# Nanobody design against a carboxypeptidase regulatory-like domain

The target is a carboxypeptidase regulatory-like domain-containing protein from Oxalobacteraceae.

Target sequence: MQIPVAGAAPSEVTSGQATYISGGVGSDEAAEMKSMASRYALEVVSVVKTEPREEYTADFRILIRDKTGKTVVDAVSEGPFFLANLPDGSYQVEAIQNDLRKLQRVLIKKGTHQRLVFVWPR

Starting nanobody, numbered sequentially along the chain: QVQLQESGGGTVQPGGSLKLSCSAAPELASRLKLVGWFRQAPGQEREFVAGIGRLSGRTYYADSVKGRFTISRDNAMNAVYLQMNSVKAEDTAVYYCAAPRYFIGKPTEDTFDYWGQGTQVTVSS

Folding the sequences together gives this model.
């Protein structure tokens, strides 16, 4: 069985005051994303329930809205890891996969790290 | 009704080129995260060939086809293409278009949920 090699590696994107990067398809890229995670205020991890264990999943939409409801990030995650820096404040993080939408809230403060895990049914 | 359908198979000389197409029914196309190609030669397991993320456009290739095959998409046509260049005798197989419900980094037959019926590619000298 052959594990595919990813095409172009993901790079950091700036959208207004937000910066983000996504990736982690394959073991080497996943390790790289994990090693970078502490440099970002927000870490989002996406997994699907499979047997015998959960598996990383990618190619899902992330919407991040601030306290006023304004969308500050609207991106497609190219891997199971989505890392973002945002100004201090309260945010809603919505992940969209297939017909499912899941929402989690997070408080971003300088010097802290928040990790959210989205778990999808198979 | 067939949810994924391949086309473009046929006979090609070694070193030649062939383009395969995969289309999805409209109700399925909007929910697919990855579309991939597998192939199966007689007496062998289906093996992954190439895949493309429907949203990101990120491409993935088996080592045996890198530099020779290119996968691409046309979202307006709900189609995915496999451009096969510099084909070899070892590329002779039935080619299947497939898609998972979720993009998982291990593209095996077990992780793909939707399959086409297959299209024959024959490389003959």
């Amino acid at each position: 069985m052959q594990i595919p090699v990813a095409g172009a590696a993901p790079s950091e994107v700036t959208s207004g005051q937000a910066t983000y990067i996504s990736g982690g398809v394959g073991s080497d890229e996943a390790a790289e994303m994990k090693s970078m995670a502490s440099r970002y205020a927000l870490e989002v991890v996406s997994v699907v329930k499979t047997e015998p264990r959960e598996e990383y999943t990618a190619d899902f939409r992330i919407l991040i809205r601030d306290k006023t409801g304004k969308t500050v990030v609207d991106a497609v995650s190219e891997g199971p890891f989505f890392l973002a820096n945002l100004p201090d404040g309260s945010y809603q993080v919505e992940a969209i996969q297939n017909d499912l939408r899941k929402l989690q809230r997070v408080l971003i403060k300088k010097g802290t790290h928040q990790r959210l895990v989205f778990v999808w049914p198979r | 009704q067939v949810q994924l359908q391949e086309s473009g198979g046929g006979t090609v000389q070694p070193g030649g080129s062939l383009k395969l197409s995969c289309s999805a029914a409209p109700e399925l196309a909007s929910r697919l995260k990855l579309v991939g190609w597998f192939r199966q030669a007689p007496g062998q397991e289906r093996e992954f060939v190439a895949g493309i993320g429907r949203l990101s456009g990120r491409t993935y290739y088996a080592d045996s086809v890198k530099g020779r095959f290119t996968i691409s998409r046309d979202n307006a046509m709900n189609a995915v293409y496999l451009q096969m260049n510099s084909v070899k005798a070892e590329d002779t197989a039935v080619y299947y278009c497939a898609a998972p419900r979720y993009f998982i980094g291990k593209p095996t037959e077990d992780t793909f949920d939707y399959w086409g019926q297959g299209t024959q590619v024959t490389v003959s000298s």

All structures and outcomes here are computed rather than measured, so experiments could tell a different story.

1. Problem: Is arginine in place of the binder's Tyr102, in CDR3, expected to enhance or reduce affinity? Solution: It is expected to reduce it. Neither the starting design nor this variant can be placed reliably on the target, so contacts cannot explain the cost of trading an aromatic ring for a positive charge. The starting design remains the template for the next variant.

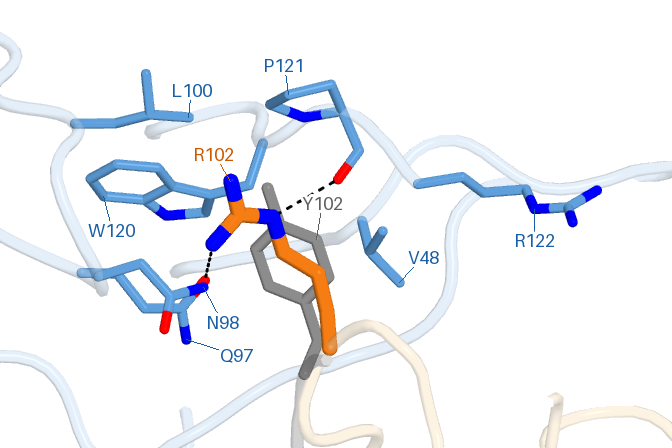
Arginine (orange) in place of binder Tyr102 (gray), with target residues in blue, including Val48, Trp120 and Pro121. The close-ups each come from a single predicted structure, whose polar contacts are dashed; the text counts only contacts that most of the models share.

2. Problem: Do arginine in place of Leu55 and phenylalanine in place of Ser56, in the binder's CDR2, improve recognition of the target? Solution: No, predicted recognition worsens. The pair adds charge and bulk at neighboring positions, but the binding geometry is still too uncertain to show why that hurts. Neither replacement is kept.

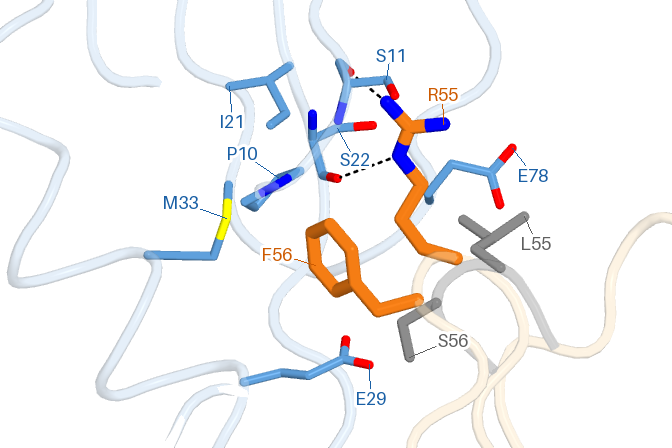
Arginine and phenylalanine in place of binder Leu55 and Ser56, with the old binder laid onto the new pose near target Glu29, Met33 and Glu78.

3. Problem: Would leucine in place of Thr108 and proline in place of Asp113, both in CDR3, hurt how this binder sticks to the target? Solution: Yes, they are predicted to hurt. Two polar side chains disappear, and proline restricts the backbone, but without a dependable model of the complex the cause stays open. The template is unchanged.

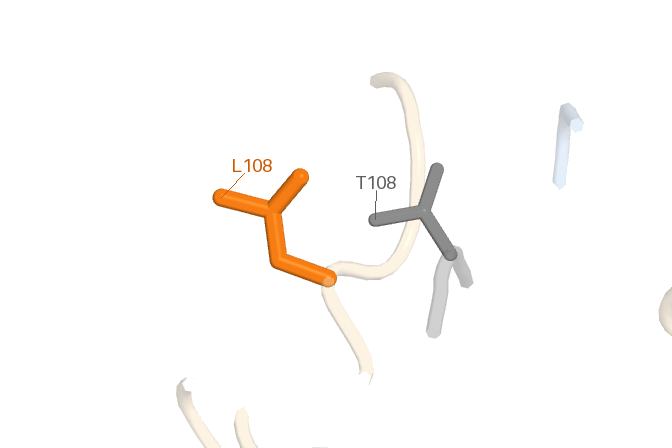
Leucine in place of binder Thr108, with the old binder laid onto the new pose and no target residue close enough to draw.

4. Problem: With asparagine in place of the binder's Lys33, in CDR1, would the complex be more or less stable? Solution: Far more stable, by prediction. The binder now takes a well-defined position, with Asn33 resting against target Asp59 and hydrogen bonding to that residue's backbone and to target Gln97. A short amide can both donate and accept hydrogen bonds, which probably suits this spot better than a long, charged lysine. This variant becomes the template.

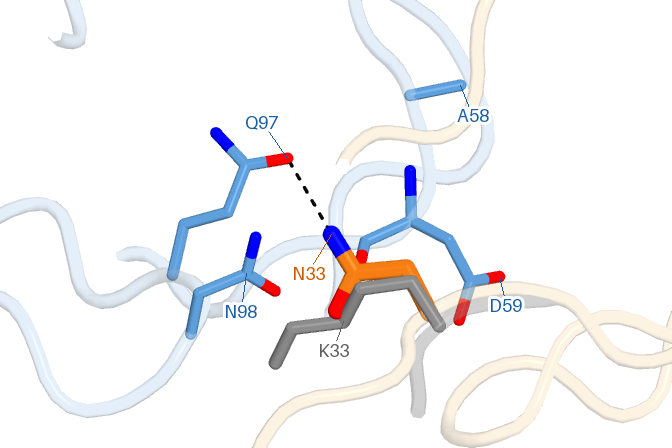
Asparagine in place of binder Lys33, beside target Ala58, Asp59, Gln97 and Asn98.

5. Problem: Do arginine in place of Ser30, in the binder's CDR1, and phenylalanine in place of Pro107, in its CDR3, help or hurt? Solution: They help predicted binding. Ser30 hydrogen bonds to target Asp99, which Arg30 only grazes, and the contact at position 107 moves from target Ile3 to Pro4. Elsewhere, binder Ile104 settles against target Tyr56 and binder Lys106 forms a salt bridge with target Glu55, although binder Asn33 loses its packing against target Asp59. The benefit may come from a better seated CDR3, but neither replacement can be credited alone. Both join the template.

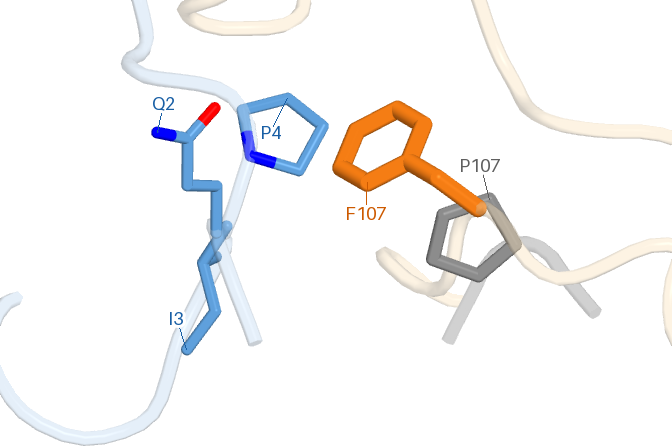
Phenylalanine in place of binder Pro107, near target Gln2, Ile3 and Pro4.

6. Problem: Are serine in place of Thr59, in the binder's CDR2, and glutamate in place of Asp113, in its CDR3, expected to enhance or reduce affinity? Solution: They are expected to do neither. Thr59 only brushes target Ala6, whereas Ser59 makes a backbone-to-backbone hydrogen bond with target Gly7. Binder Asn33 also gains contacts with target Gln97 and Asn98. However, Glu113 loses the salt bridge that aspartate makes with target Arg122. Gains and losses may cancel, and the template stays as it is.

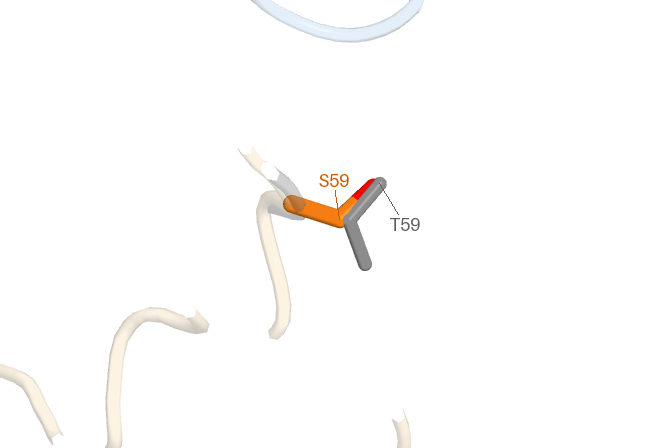
Serine in place of binder Thr59, with no target residue close enough to draw.

7. Problem: Do threonine in place of Leu32, in the binder's CDR1, and leucine in place of Arg54, in its CDR2, improve recognition? Solution: Yes, predicted recognition improves. Leu32 has no lasting target contact, and Thr32 only skims target Asn98. Position 54 bonds to target Asp59 through its backbone either way, so that bond needs no arginine. Binder Asn33 gains a hydrogen bond to the backbone of target Ala58 and again lies against Asp59, while binder Arg31 and Tyr102 stop packing against target Asn98. The pair may act indirectly, by settling Asn33. Both replacements are carried forward.

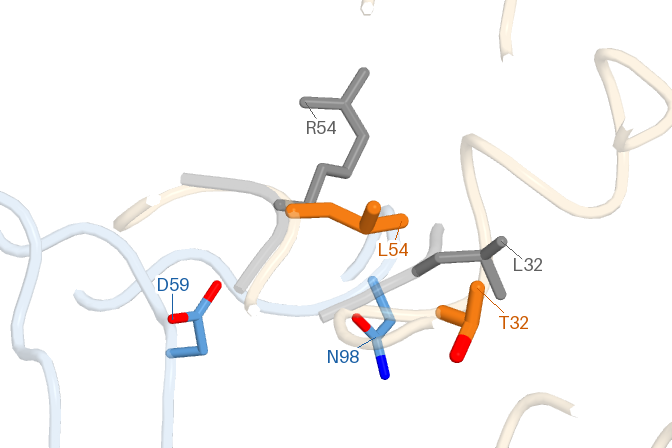
Threonine and leucine in place of binder Leu32 and Arg54, with target Asp59 and Asn98.

8. Problem: Would serine in place of Arg58, in the binder's CDR2, and methionine in place of Phe103, in its CDR3, hurt binding? Solution: Yes, they are predicted to hurt badly. In the template, Arg58 forms salt bridges with target Glu29 and Glu78, while Phe103 lies against target Val25 and Ala58 and shares a backbone hydrogen bond with the latter. The variant no longer docks convincingly. Losing the charge, the ring or both could be responsible, and the template keeps both.

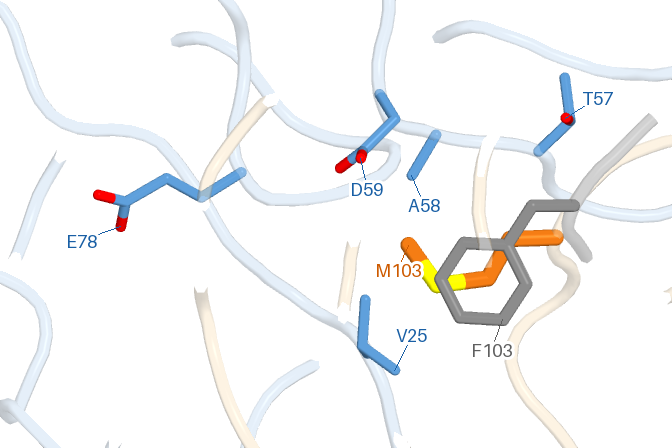
Methionine in place of binder Phe103, near target Val25, Ala58 and Asp59.

9. Problem: With serine in place of the binder's Ile104, in CDR3, would the complex be more or less stable? Solution: About equally stable, as modelled. Isoleucine sits against target Glu55 and Tyr56, whereas serine only brushes Tyr56 and Thr57. Binder Leu55 also loses its packing against target Asp59. These contacts appear to contribute little, since a small polar residue does about as well. The template retains Ile104.

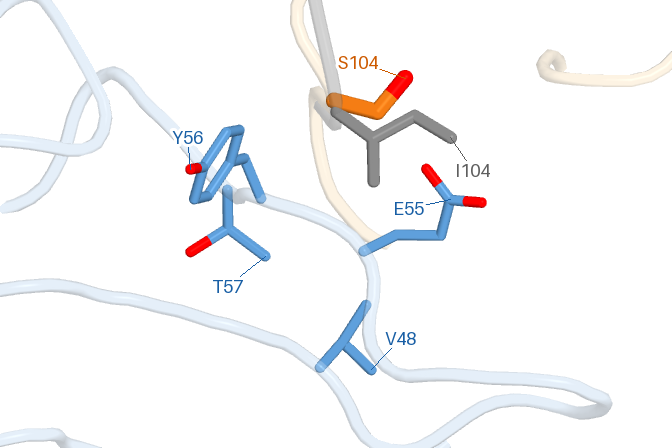
Serine in place of binder Ile104, with target Val48, Glu55, Tyr56 and Thr57.

10. Problem: Do arginine in place of the binder's Asn33 and tryptophan in place of its CDR3 residue Gly105 help or hurt? Solution: They greatly hurt predicted binding. Arg33 still touches target Asp59 but loses asparagine's hydrogen bonds to target Ala58, Asp59 and Gln97. Trp105 covers target Val25, Gly26 and Tyr56, where glycine hardly reaches Val25. Other CDR3 contacts shift, and binder Arg58 loses its salt bridge to target Glu78. The added packing apparently cannot repay the lost polar bonds. Neither replacement is kept.

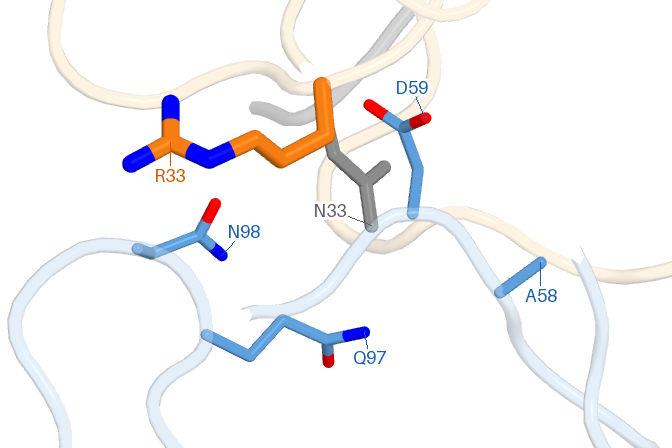
Arginine in place of binder Asn33, beside target Ala58, Asp59, Gln97 and Asn98.

11. Problem: Are leucine in place of the binder's Asn33 and phenylalanine in place of its Ile104 expected to enhance or reduce affinity? Solution: They are expected to reduce it sharply. Leucine is close to asparagine in size and touches target Gln97, but its side chain cannot hydrogen bond. Phe104 meets target Val48, Glu55 and Thr57 while leaving Tyr56. Binder Arg31 and Leu54 lose their backbone bonds to the target, and binder Arg58 parts from target Glu78. The missing amide is a plausible cause, though phenylalanine may contribute. The template stands.

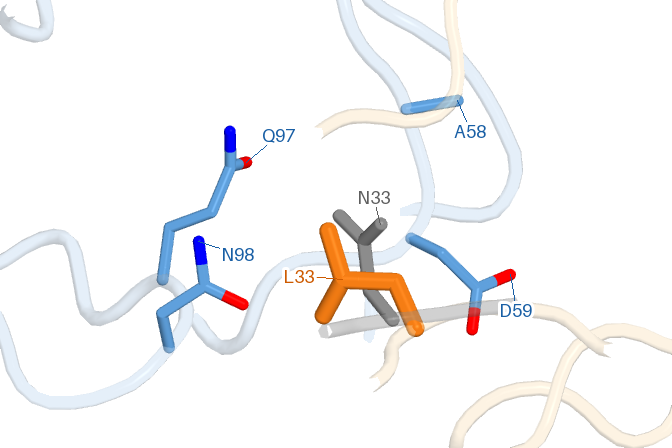
Leucine in place of binder Asn33, with target Ala58, Asp59, Gln97 and Asn98.

12. Problem: Do arginine in place of the binder's Gly53, in CDR2, and aspartate in place of its Phe103 improve recognition? Solution: No, predicted recognition becomes far worse. Arg53 presses against target Val25 and Asp59, where glycine only grazes Asp59. Asp103 keeps the backbone bond to target Ala58 but loses the ring's packing. Also gone are the links from binder Asn33, Arg58 and Tyr60 to target Gln97, Glu29 and Val25, respectively. Crowding and a charge on a nonpolar patch may both be at fault. The template is unchanged.

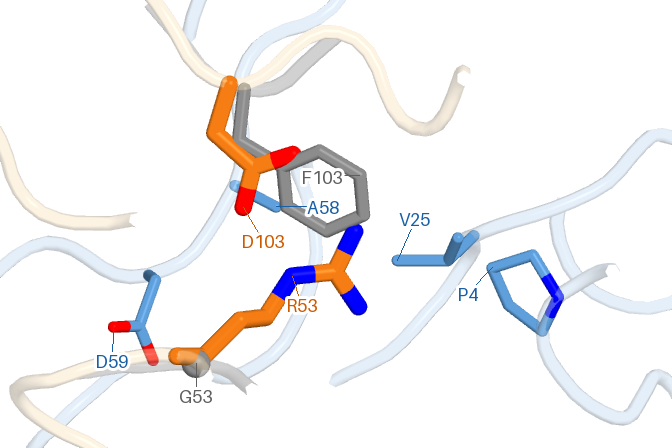
Arginine and aspartate in place of binder Gly53 and Phe103, near target Val25, Ala58 and Asp59.

13. Problem: Would serine in place of the binder's Arg31, in CDR1, and tyrosine in place of its Phe103 hurt binding? Solution: Yes, the predicted loss is large. Ser31 preserves the backbone hydrogen bond to target Asn98, and Tyr103 reproduces phenylalanine's contacts with target Val25 and Ala58. The contacts therefore do not explain the result or show which replacement matters. Neither enters the template.

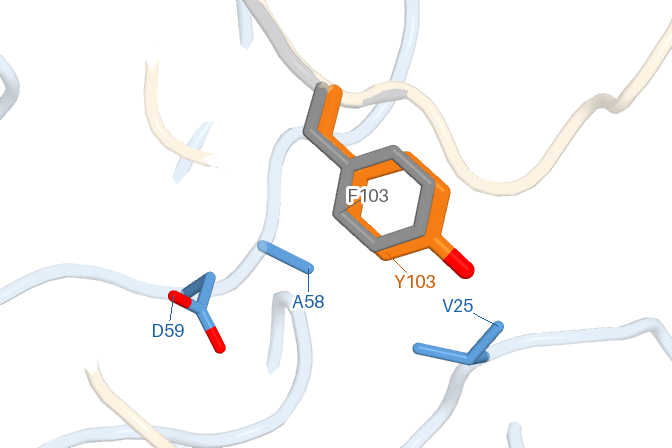
Tyrosine in place of binder Phe103, beside target Val25, Ala58 and Asp59.

14. Problem: With tryptophan in place of the binder's Arg58 and aspartate in place of its Phe103, would the complex be more or less stable? Solution: Far less stable, by prediction. Tryptophan cannot form salt bridges with target Glu29 and Glu78, aspartate offers no ring to target Val25, and no reliable binding arrangement remains. Variant 12 still docks with Asp103, while variant 8 also lacks Arg58 and does not, suggesting that this arginine helps anchor the binder. The template stays.

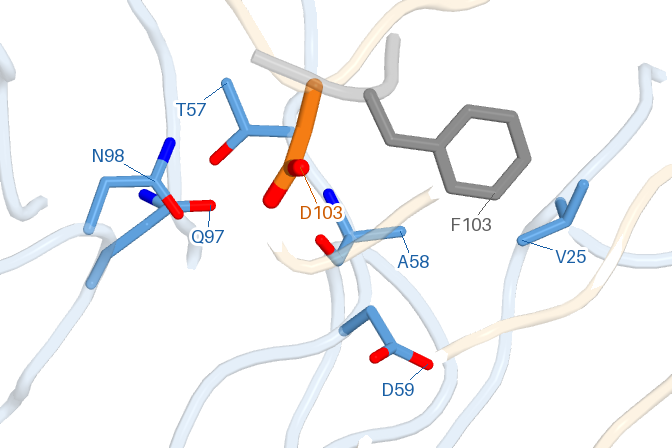
Aspartate in place of binder Phe103, with the variant laid onto the earlier design's pose near target Val25, Ala58 and Asp59.

15. Problem: Do isoleucine in place of the binder's Asn33 and asparagine in place of its Phe107 help or hurt? Solution: They hurt predicted binding severely. Ile33 touches target Gln97 without any of the amide's hydrogen bonds. Phe107 has no persistent target contact in the current template, whereas Asn107 bonds to the backbone of target Gln2 and rests against Ile3. That gain seems too small to offset the losses, which include the links from binder Arg31 and Arg58 to target Asn98 and Glu78, respectively. Both replacements are dropped.

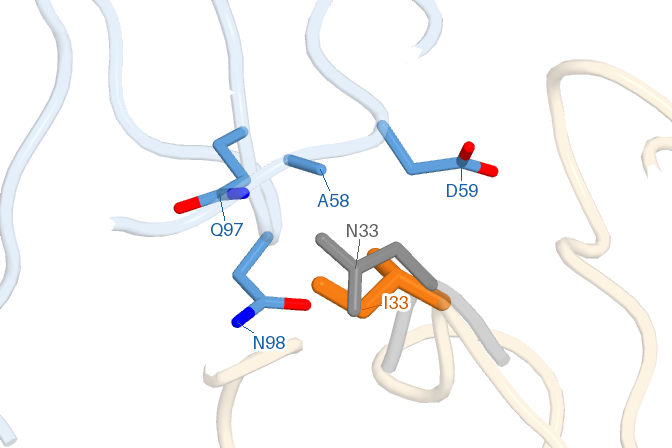
Isoleucine in place of binder Asn33, near target Ala58, Asp59, Gln97 and Asn98.

16. Problem: Are serine in place of the binder's Asn33 and leucine in place of its Ser56 expected to enhance or reduce affinity? Solution: They are expected to reduce it greatly. Ser33 is polar but seemingly too short, only skimming target Ala58, Asp59 and Asn98. Leu56 trades serine's hydrogen bonds to target Asp59 for packing against target Val76 and Glu78, and binder Leu54 and Leu55 lose their backbone bonds to that aspartate too. Both replacements plausibly disrupt the same network, and neither is kept.

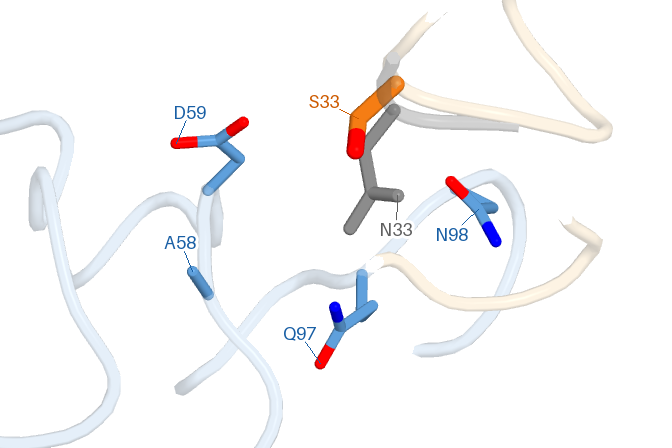
Serine in place of binder Asn33, with target Ala58, Asp59, Gln97 and Asn98.

The best design overall is variant 7, which carries Arg30, Thr32, Asn33, Leu54 and Phe107. It is predicted to bind far better than the starting nanobody, through a confidently modelled interface.

Final sequence: QVQLQESGGGTVQPGGSLKLSCSAAPELARRTNLVGWFRQAPGQEREFVAGIGLLSGRTYYADSVKGRFTISRDNAMNAVYLQMNSVKAEDTAVYYCAAPRYFIGKFTEDTFDYWGQGTQVTVSS

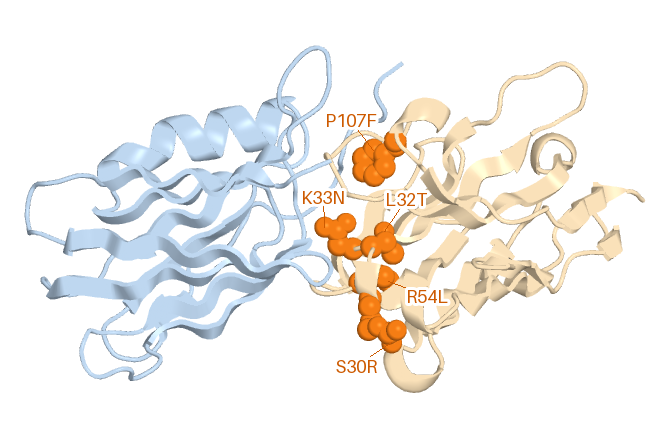
The final complex, with the target pale blue, the binder pale orange and side chains that differ from the start as orange spheres.

Above all, the predictions favor hydrogen bonds around target Ala58, Asp59 and Gln97. Binder position 33 wants asparagine, the only replacement to bring a large gain by itself. The backbone of binder residues 54 to 56 and the small hydroxyl side chain of Ser56 complete the hold on target Asp59.

Around this center, they favor a positive binder Arg58 facing target Glu29 and Glu78, and nonpolar packing from binder Leu55 against target Phe60, Arg61 and Val76. In CDR3, aromatic rings carry much of the contact: binder Tyr102 against target Val48, Trp120 and Pro121, and binder Phe103 against target Val25 and Ala58. Binder position 104 is more forgiving, accepting isoleucine or serine.

The predictions argue against making binder position 33 charged, hydrophobic or shorter, adding bulk at 53 or 56, removing the charge at 58, or replacing Phe103. These warnings come from paired replacements, so individual blame is inferred. Across these variants, extra packing elsewhere does not make up for losing the central hydrogen bonds.